# Editing an antibody Fv against a carboxymuconolactone decarboxylase family protein

The binder covers an arginine-rich helical surface, together with neighbouring loops that offer exposed backbone and a small nonpolar patch. The target is a carboxymuconolactone decarboxylase family protein from Actinomycetota. All structures and outcomes here come from computation, with nothing measured at the bench.

Target sequence: MEEQESKSAQDELAEARTATGRRRYREVMVSDAPPPLTPYLGQGVVDSVFGELWDRPGLTRRDRRWITLACVGAAAVDVPIEQHVYAALASGDISREEMQEFVLHFAYYAGWPRASALERAYLQAVQRIDVEGSE

Starting design: VH: EVQLQQSGAELARPGASVKLSCKASGYTFTDYQMQWVKQRPGQGLEWIGAINPYTGVARYIQNFKGKATLTADKSSSTAYMQLSSLASEDSAVYYCARLTEHGSYSYLDYWGQGTSVTVSS VL: DIVMTQSPASLSMAIGEKVTIRCITSTDEDDDVNWYQQKPGEPPKLLISETTKLQPGVPSRFSSSGYGTDFVFTIENMLSEDVADYYCLQYHIFKLTFGGGTKLEIK

Binder residues are labelled HC (heavy chain) or LC (light chain), and unlabelled residues belong to the target. Numbering runs sequentially along each chain and follows no antibody scheme. Each round edits the best design so far and is compared with it.

## Round 1

LC I93L and LC F94M, both in CDR-L3, are predicted to be tolerated, with no clear gain or loss. LC Leu93 lies against Arg26, Val30 and Ser31 as the isoleucine does, and LC Met94 takes over the phenylalanine's contacts with Glu27, Val30 and Ser91. The patch around Val30 seems to accept more than one hydrophobic shape. The starting design stays in place.

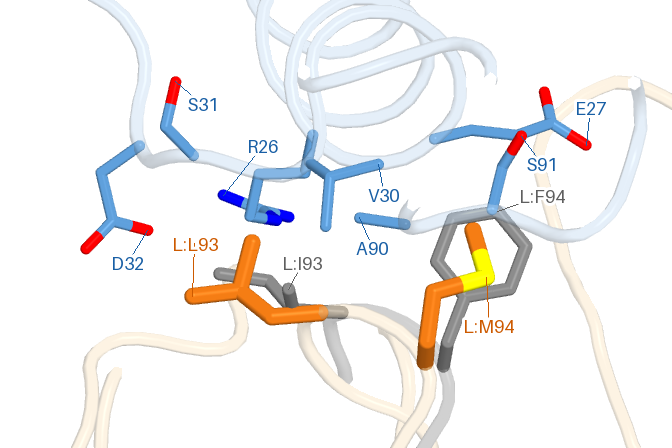
LC I93L and LC F94M near target Arg26, Glu27, Val30, Ser31 and Ser91, with old side chains gray, new ones orange and target residues blue. Here and below, any dashes link polar atoms that lie close in one sampled model; the description keeps to bonds found in a majority of the models.

## Round 2

HC Y54F, HC E101M, HC S104F and HC Y105H together are predicted to be severely damaging. Beforehand, HC Tyr54 in CDR-H2 rests on Arg62. In CDR-H3, HC Glu101 forms a salt bridge with Arg61, while HC Ser104 and HC Tyr105 hydrogen-bond to Arg23. The edited Fv cannot be placed reliably, so lost polar partners for the arginines are only a possible cause. The edits are dropped.

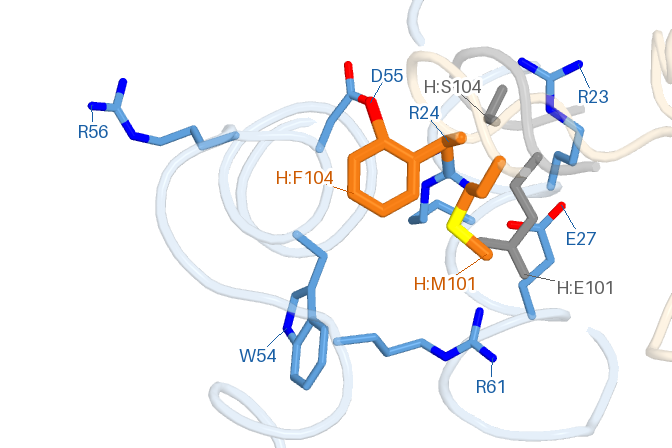
HC S104F and HC E101M beside target Arg23, Arg24, Glu27 and Arg61.

## Round 3

The prediction for HC S104H with LC D31T is also heavily damaging. HC His104 reaches Thr20 and hydrogen-bonds to Arg24 and Asp55, but gives up the serine's bond to Arg23, and HC Gly103 loses its backbone bond to Arg24. In CDR-L1, LC Thr31 makes no lasting contact where the aspartate pairs with Arg26. The histidine's extra reach apparently cannot offset these losses, and neither edit is kept.

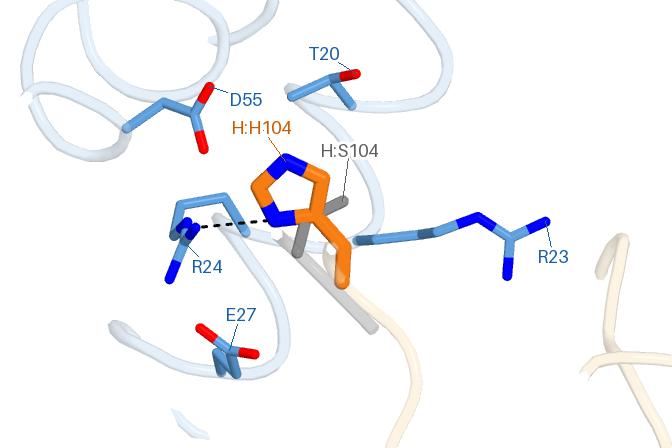
HC S104H among target Thr20, Arg23, Arg24 and Asp55.

## Round 4

HC Q33S and HC V57Q are predicted to be damaging and are set aside. HC Gln33 in CDR-H1 only grazes Ser91, and serine loses even that. In CDR-H2, HC Val57 sits against Gly92 and Ser95, whereas glutamine meets only Gly92. A compact branched side chain may suit this loop better, though LC Asp31 also switches its salt bridge from Arg26 to Arg23.

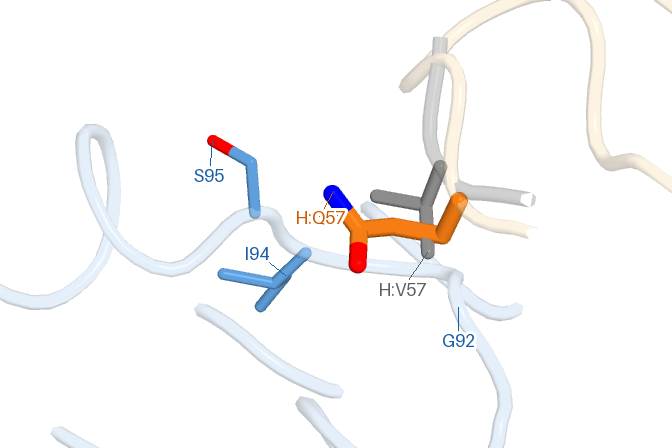
HC V57Q next to target Gly92, Ile94 and Ser95.

## Round 5

Combining HC Y54W, HC G103L, LC D30A and LC F94W is predicted to be very damaging. No dependable complex emerges, so the new contacts are unknown. The set removes the salt bridge from LC Asp30 to Arg22 and adds bulk at positions facing Arg62, Arg24 and Val30. Lost charge pairing or crowding could be responsible. All four edits are discarded.

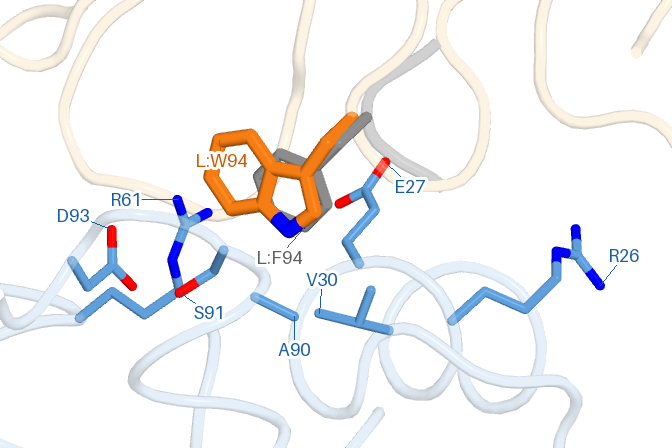
LC F94W with target Glu27, Val30, Arg61 and Ser91.

## Round 6

HC N52R, HC Y54W, HC V57L and LC D31Y are predicted to be strongly damaging as a group. HC Asn52 in CDR-H2 hydrogen-bonds to the Gly92 backbone. Arginine instead bonds to the Ser91 backbone and pairs with Asp93, but brings positive charge close to Arg61. HC Trp54 stays on Arg62, and HC Leu57 trades Ser95 for Ala90.

LC Tyr31 leans on Arg26 and hydrogen-bonds to target Asp32, at the cost of a salt bridge. A poorer charge match may outweigh the new contacts, and the set is not kept.

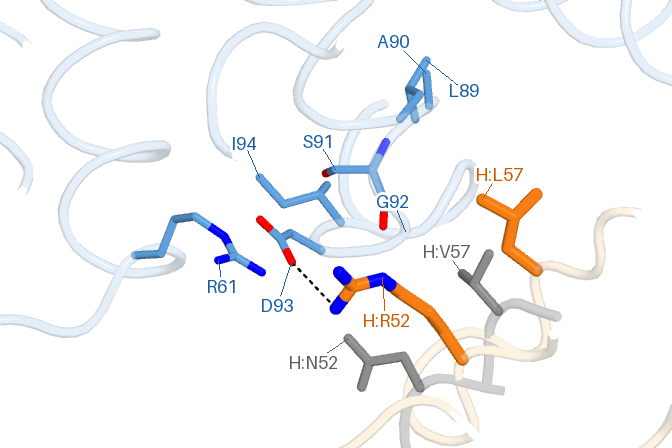
HC V57L and HC N52R near target Arg61, Ala90, Ser91, Gly92 and Asp93.

## Round 7

For HC S104W with LC H92Y, the predicted effect is severely damaging. Before the edits, HC Ser104 fits against Arg23 and Arg24, and LC His92 in CDR-L3 touches Arg26 and hydrogen-bonds to target Asp32. The modelled placement afterwards is too uncertain to read. Tryptophan may be too large for the serine's spot, but the tyrosine could contribute too. Both are dropped.

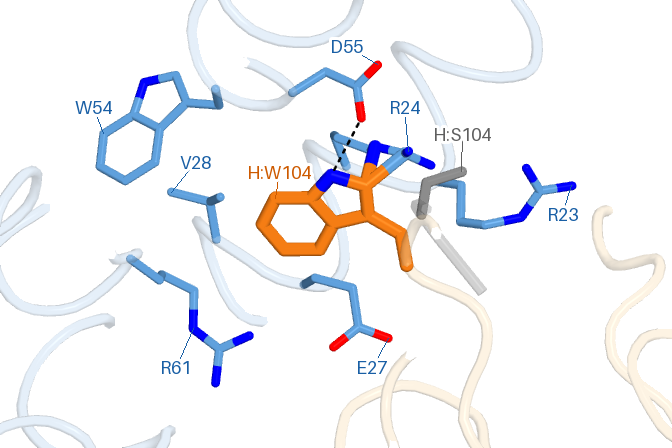
HC S104W beside target Arg23, Arg24, Glu27 and Asp55.

## Round 8

HC N52I plus HC Y105F is predicted to be damaging. Isoleucine still touches Gly92 and phenylalanine still lies along Arg23, but each lacks the polar group that makes the original hydrogen bond. The salt bridge from LC Asp30 to Arg22 also disappears. Nonpolar contact alone seems a poor substitute here, and the starting design remains the best design so far.

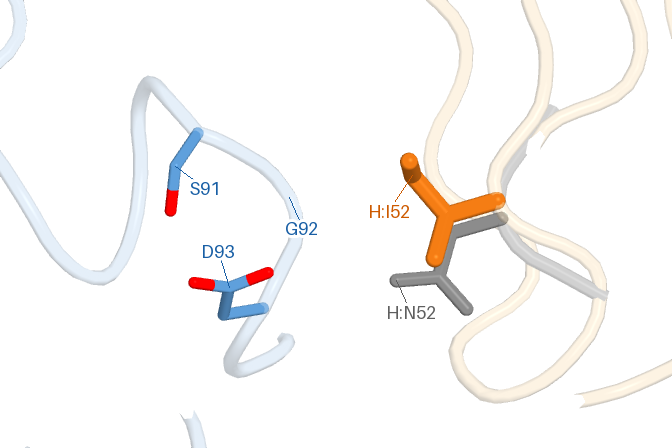
HC N52I against target Ser91, Gly92 and Asp93.

## Round 9

HC V57S, LC D31E, LC D32T and LC F94Y together are predicted to be advantageous. LC Tyr94 keeps the ring contacts with Glu27, Val30 and Ser91 and adds a hydrogen bond to the Glu27 backbone, presumably through its hydroxyl. LC Glu31 preserves the salt bridge with Arg26, which LC Glu29 now joins, while LC Asp30 loses its bridge to Arg22.

HC Ser57 keeps Gly92 but loses Ser95, and LC Thr32 gives up the aspartate's faint contact with Arg23. The new hydrogen bond is a plausible source of the gain, though no edit is isolated. All four are carried forward.

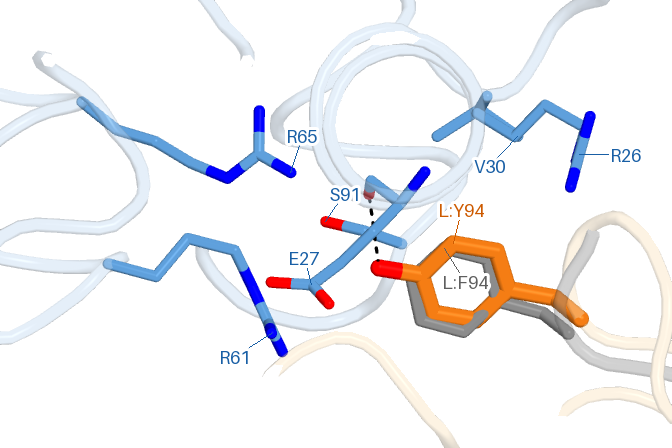
LC F94Y with target Arg26, Glu27, Val30 and Ser91.

## Round 10

The pair HC S104G and LC E31D is predicted to be damaging and is not adopted. LC Asp31 still pairs with Arg26. Glycine at HC 104, however, has no hydroxyl to offer Arg23 and only brushes the helix, while the backbone bond of HC Gly103 moves from Arg24 to Arg23. The missing serine is the likelier cause, although LC Asp30 also loses a backbone bond to Arg26.

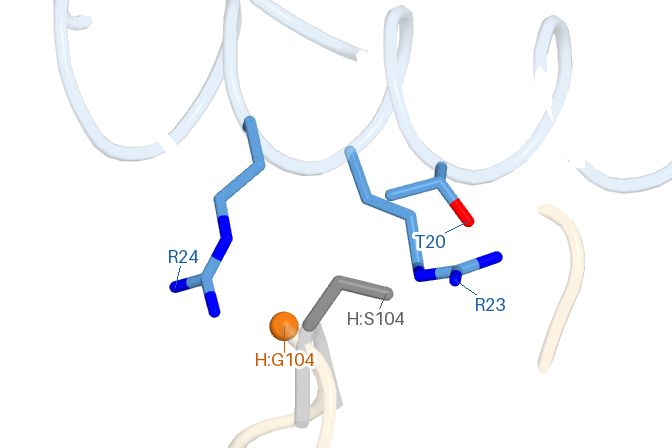
HC S104G near target Thr20, Arg23 and Arg24.

## Round 11

HC S57V with LC E29N gives a change predicted to be advantageous. The restored HC Val57 regains Ser95. In CDR-L1, LC Glu29 forms salt bridges with Arg22 and Arg26 but sits close to the like-charged target Asp32. The neutral asparagine only skims Arg26, and LC Asp30 now lies against both arginines and pairs with each.

Relief of repulsion and the valine's fit may both help, even though LC His92 loses its contacts. This becomes the best design so far.

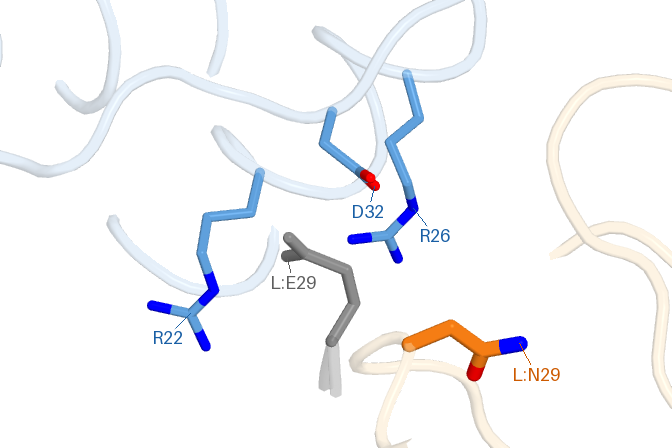
LC E29N beside target Arg22, Arg26 and Asp32.

## Round 12

HC R59Y and LC Y94G are predicted to be highly damaging, and both are rejected. HC Arg59 in CDR-H2 has only marginal contact with Ala90 and Ser91 at this stage, whereas LC Tyr94 supplies a ring and a hydrogen bond that glycine cannot. Removing the tyrosine is the more obvious suspect, but there is no trustworthy model of the edited complex to check.

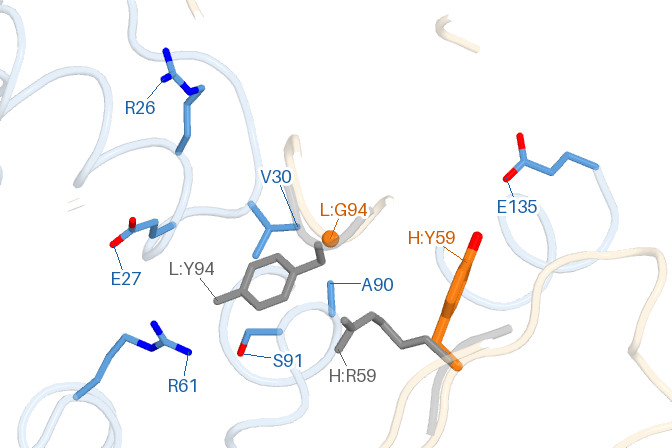
LC Y94G and HC R59Y near target Glu27, Val30, Ala90 and Ser91.

## Round 13

Introducing HC Y54D and LC Y94K is likewise predicted to be very damaging. HC Asp54 hardly reaches Arg62 and forms no salt bridge in place of the ring contact. LC Lys94 retains Val30 but loses Glu27 and Ser91. At these positions, a nearby opposite charge appears not to make up for lost contact surface. Both tyrosines stay.

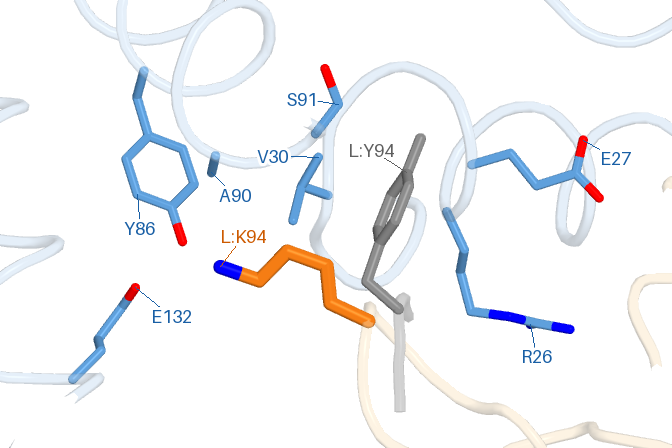
LC Y94K with target Glu27, Val30 and Ser91.

## Round 14

HC Y105F with LC D30F is predicted to be damaging. As in round 8, HC Phe105 touches Arg23 without a hydrogen bond. LC Phe30 makes only glancing contact with Arg22 and Arg26, which the aspartate holds through salt bridges. LC Asn29 picks up a backbone bond to Arg26, but that evidently falls short, and the edits are dropped.

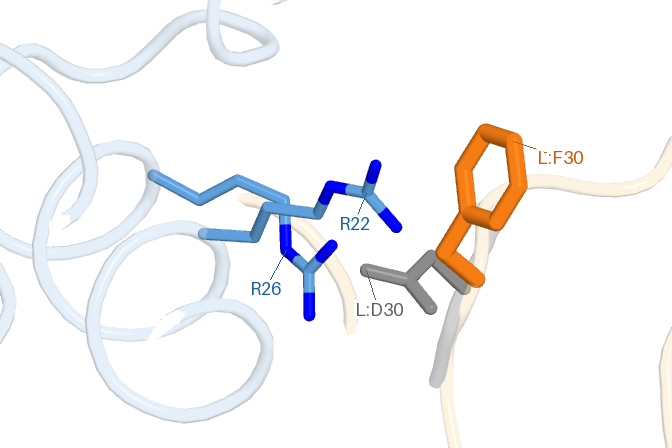
LC D30F beside target Arg22 and Arg26.

## Round 15

A damaging effect is predicted for HC G103E with LC Y94H. HC Glu103 loses the glycine's backbone bond to Arg24 and merely brushes Arg23, and the salt bridge from HC Glu101 to Arg61 vanishes. LC His94 keeps Val30, Ser91 and the bond to the Glu27 backbone, but no longer rests against Glu27. A side chain at HC 103 may disturb how CDR-H3 sits. Neither edit is kept.

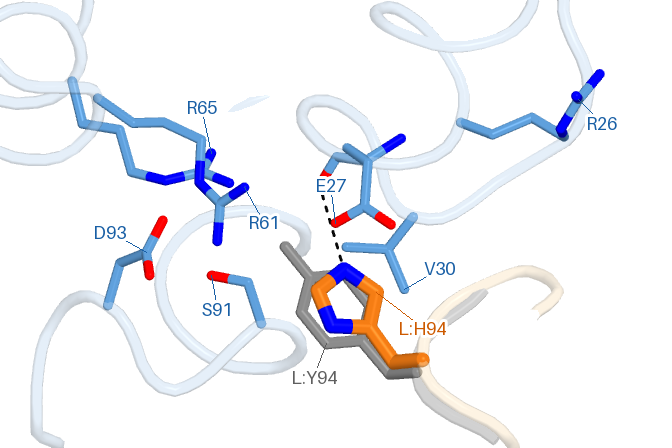
LC Y94H among target Glu27, Val30, Arg61 and Ser91.

## Round 16

HC S104T and HC Y105R are predicted to be damaging as a pair. Both new residues touch Arg23, yet neither hydrogen-bonds to it, and the threonine loses Arg24 as well. HC Arg105 also places positive charge near Arg23 and Arg26, which probably adds repulsion. The best design so far is unchanged.

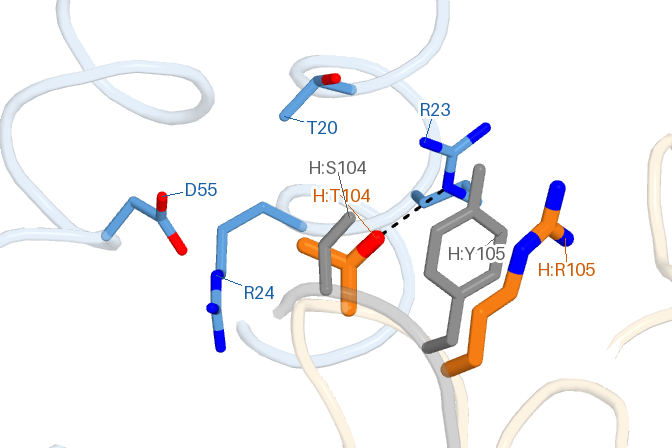
HC S104T and HC Y105R near target Thr20, Arg23 and Arg24.

## Round 17

Together, HC N52D, HC Y54F, HC E101D and HC Y105L are predicted to be severely damaging. HC Asp52 loses the bond to Gly92 and sits near the like-charged Asp93, while the shorter HC Asp101 no longer pairs with Arg61. HC Phe54 stays on Arg62, and HC Leu105 touches Arg23 without a hydrogen bond. HC Lys65, HC Gly103 and HC Ser104 lose hydrogen bonds too, suggesting a wider loosening. The set is discarded.

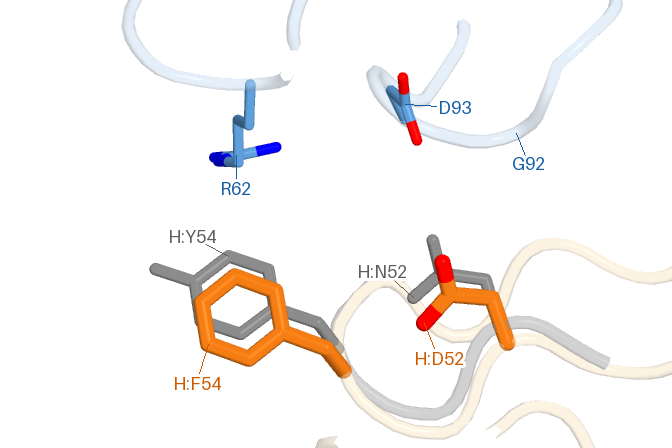
HC N52D and HC Y54F beside target Arg62, Gly92 and Asp93.

## The resulting design and the target's preferences

The best design overall comes from round 11. It carries LC E29N, D31E, D32T and F94Y with the original heavy chain, and is predicted to improve on the start, with a confidently modelled interface.

Final design: VH: EVQLQQSGAELARPGASVKLSCKASGYTFTDYQMQWVKQRPGQGLEWIGAINPYTGVARYIQNFKGKATLTADKSSSTAYMQLSSLASEDSAVYYCARLTEHGSYSYLDYWGQGTSVTVSS VL: DIVMTQSPASLSMAIGEKVTIRCITSTDNDETVNWYQQKPGEPPKLLISETTKLQPGVPSRFSSSGYGTDFVFTIENMLSEDVADYYCLQYHIYKLTFGGGTKLEIK

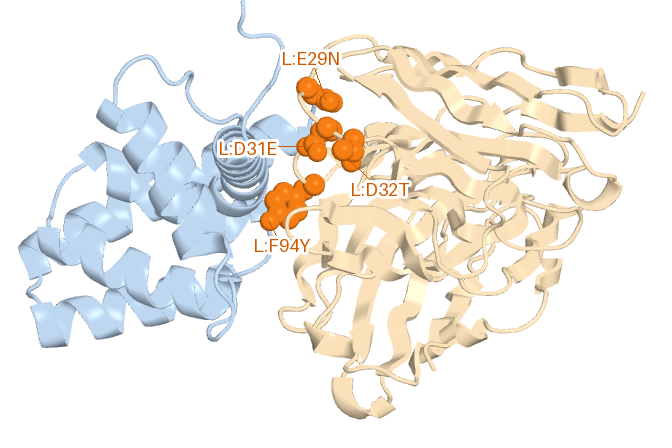
The whole final complex, with the target pale blue, the binder pale orange and side chains that differ from the start as orange spheres.

Because edits always come in groups, preferences at single positions are inferences. Along the arginine-rich helix, the predictions favor acids at LC 30 and LC 31 to meet Arg22 and Arg26, with neutral asparagine at LC 29, where glutamate lies near target Asp32. In CDR-H3 they favor HC Gly103, Ser104 and Tyr105 for hydrogen bonds to Arg23 and Arg24, and the reach of HC Glu101 toward Arg61.

Around Val30, they favor isoleucine or leucine at LC 93 and a sizeable uncharged residue at LC 94, particularly tyrosine, which also bonds to the Glu27 backbone. The Gly92 loop suits hydrogen bonds from HC Asn52 and HC Thr55, with compact HC Val57 alongside. HC Tyr54 covers Arg62, and framework HC Lys65 bonds to the Gly133 backbone.

The predictions disfavor replacing the serine or glycine in that CDR-H3 stretch, stripping polar groups from the arginines' partners, placing like charges together, and putting glycine or lysine at LC 94. They favor keeping the existing salt bridges and hydrogen bonds over adding bulk to reach more of the target.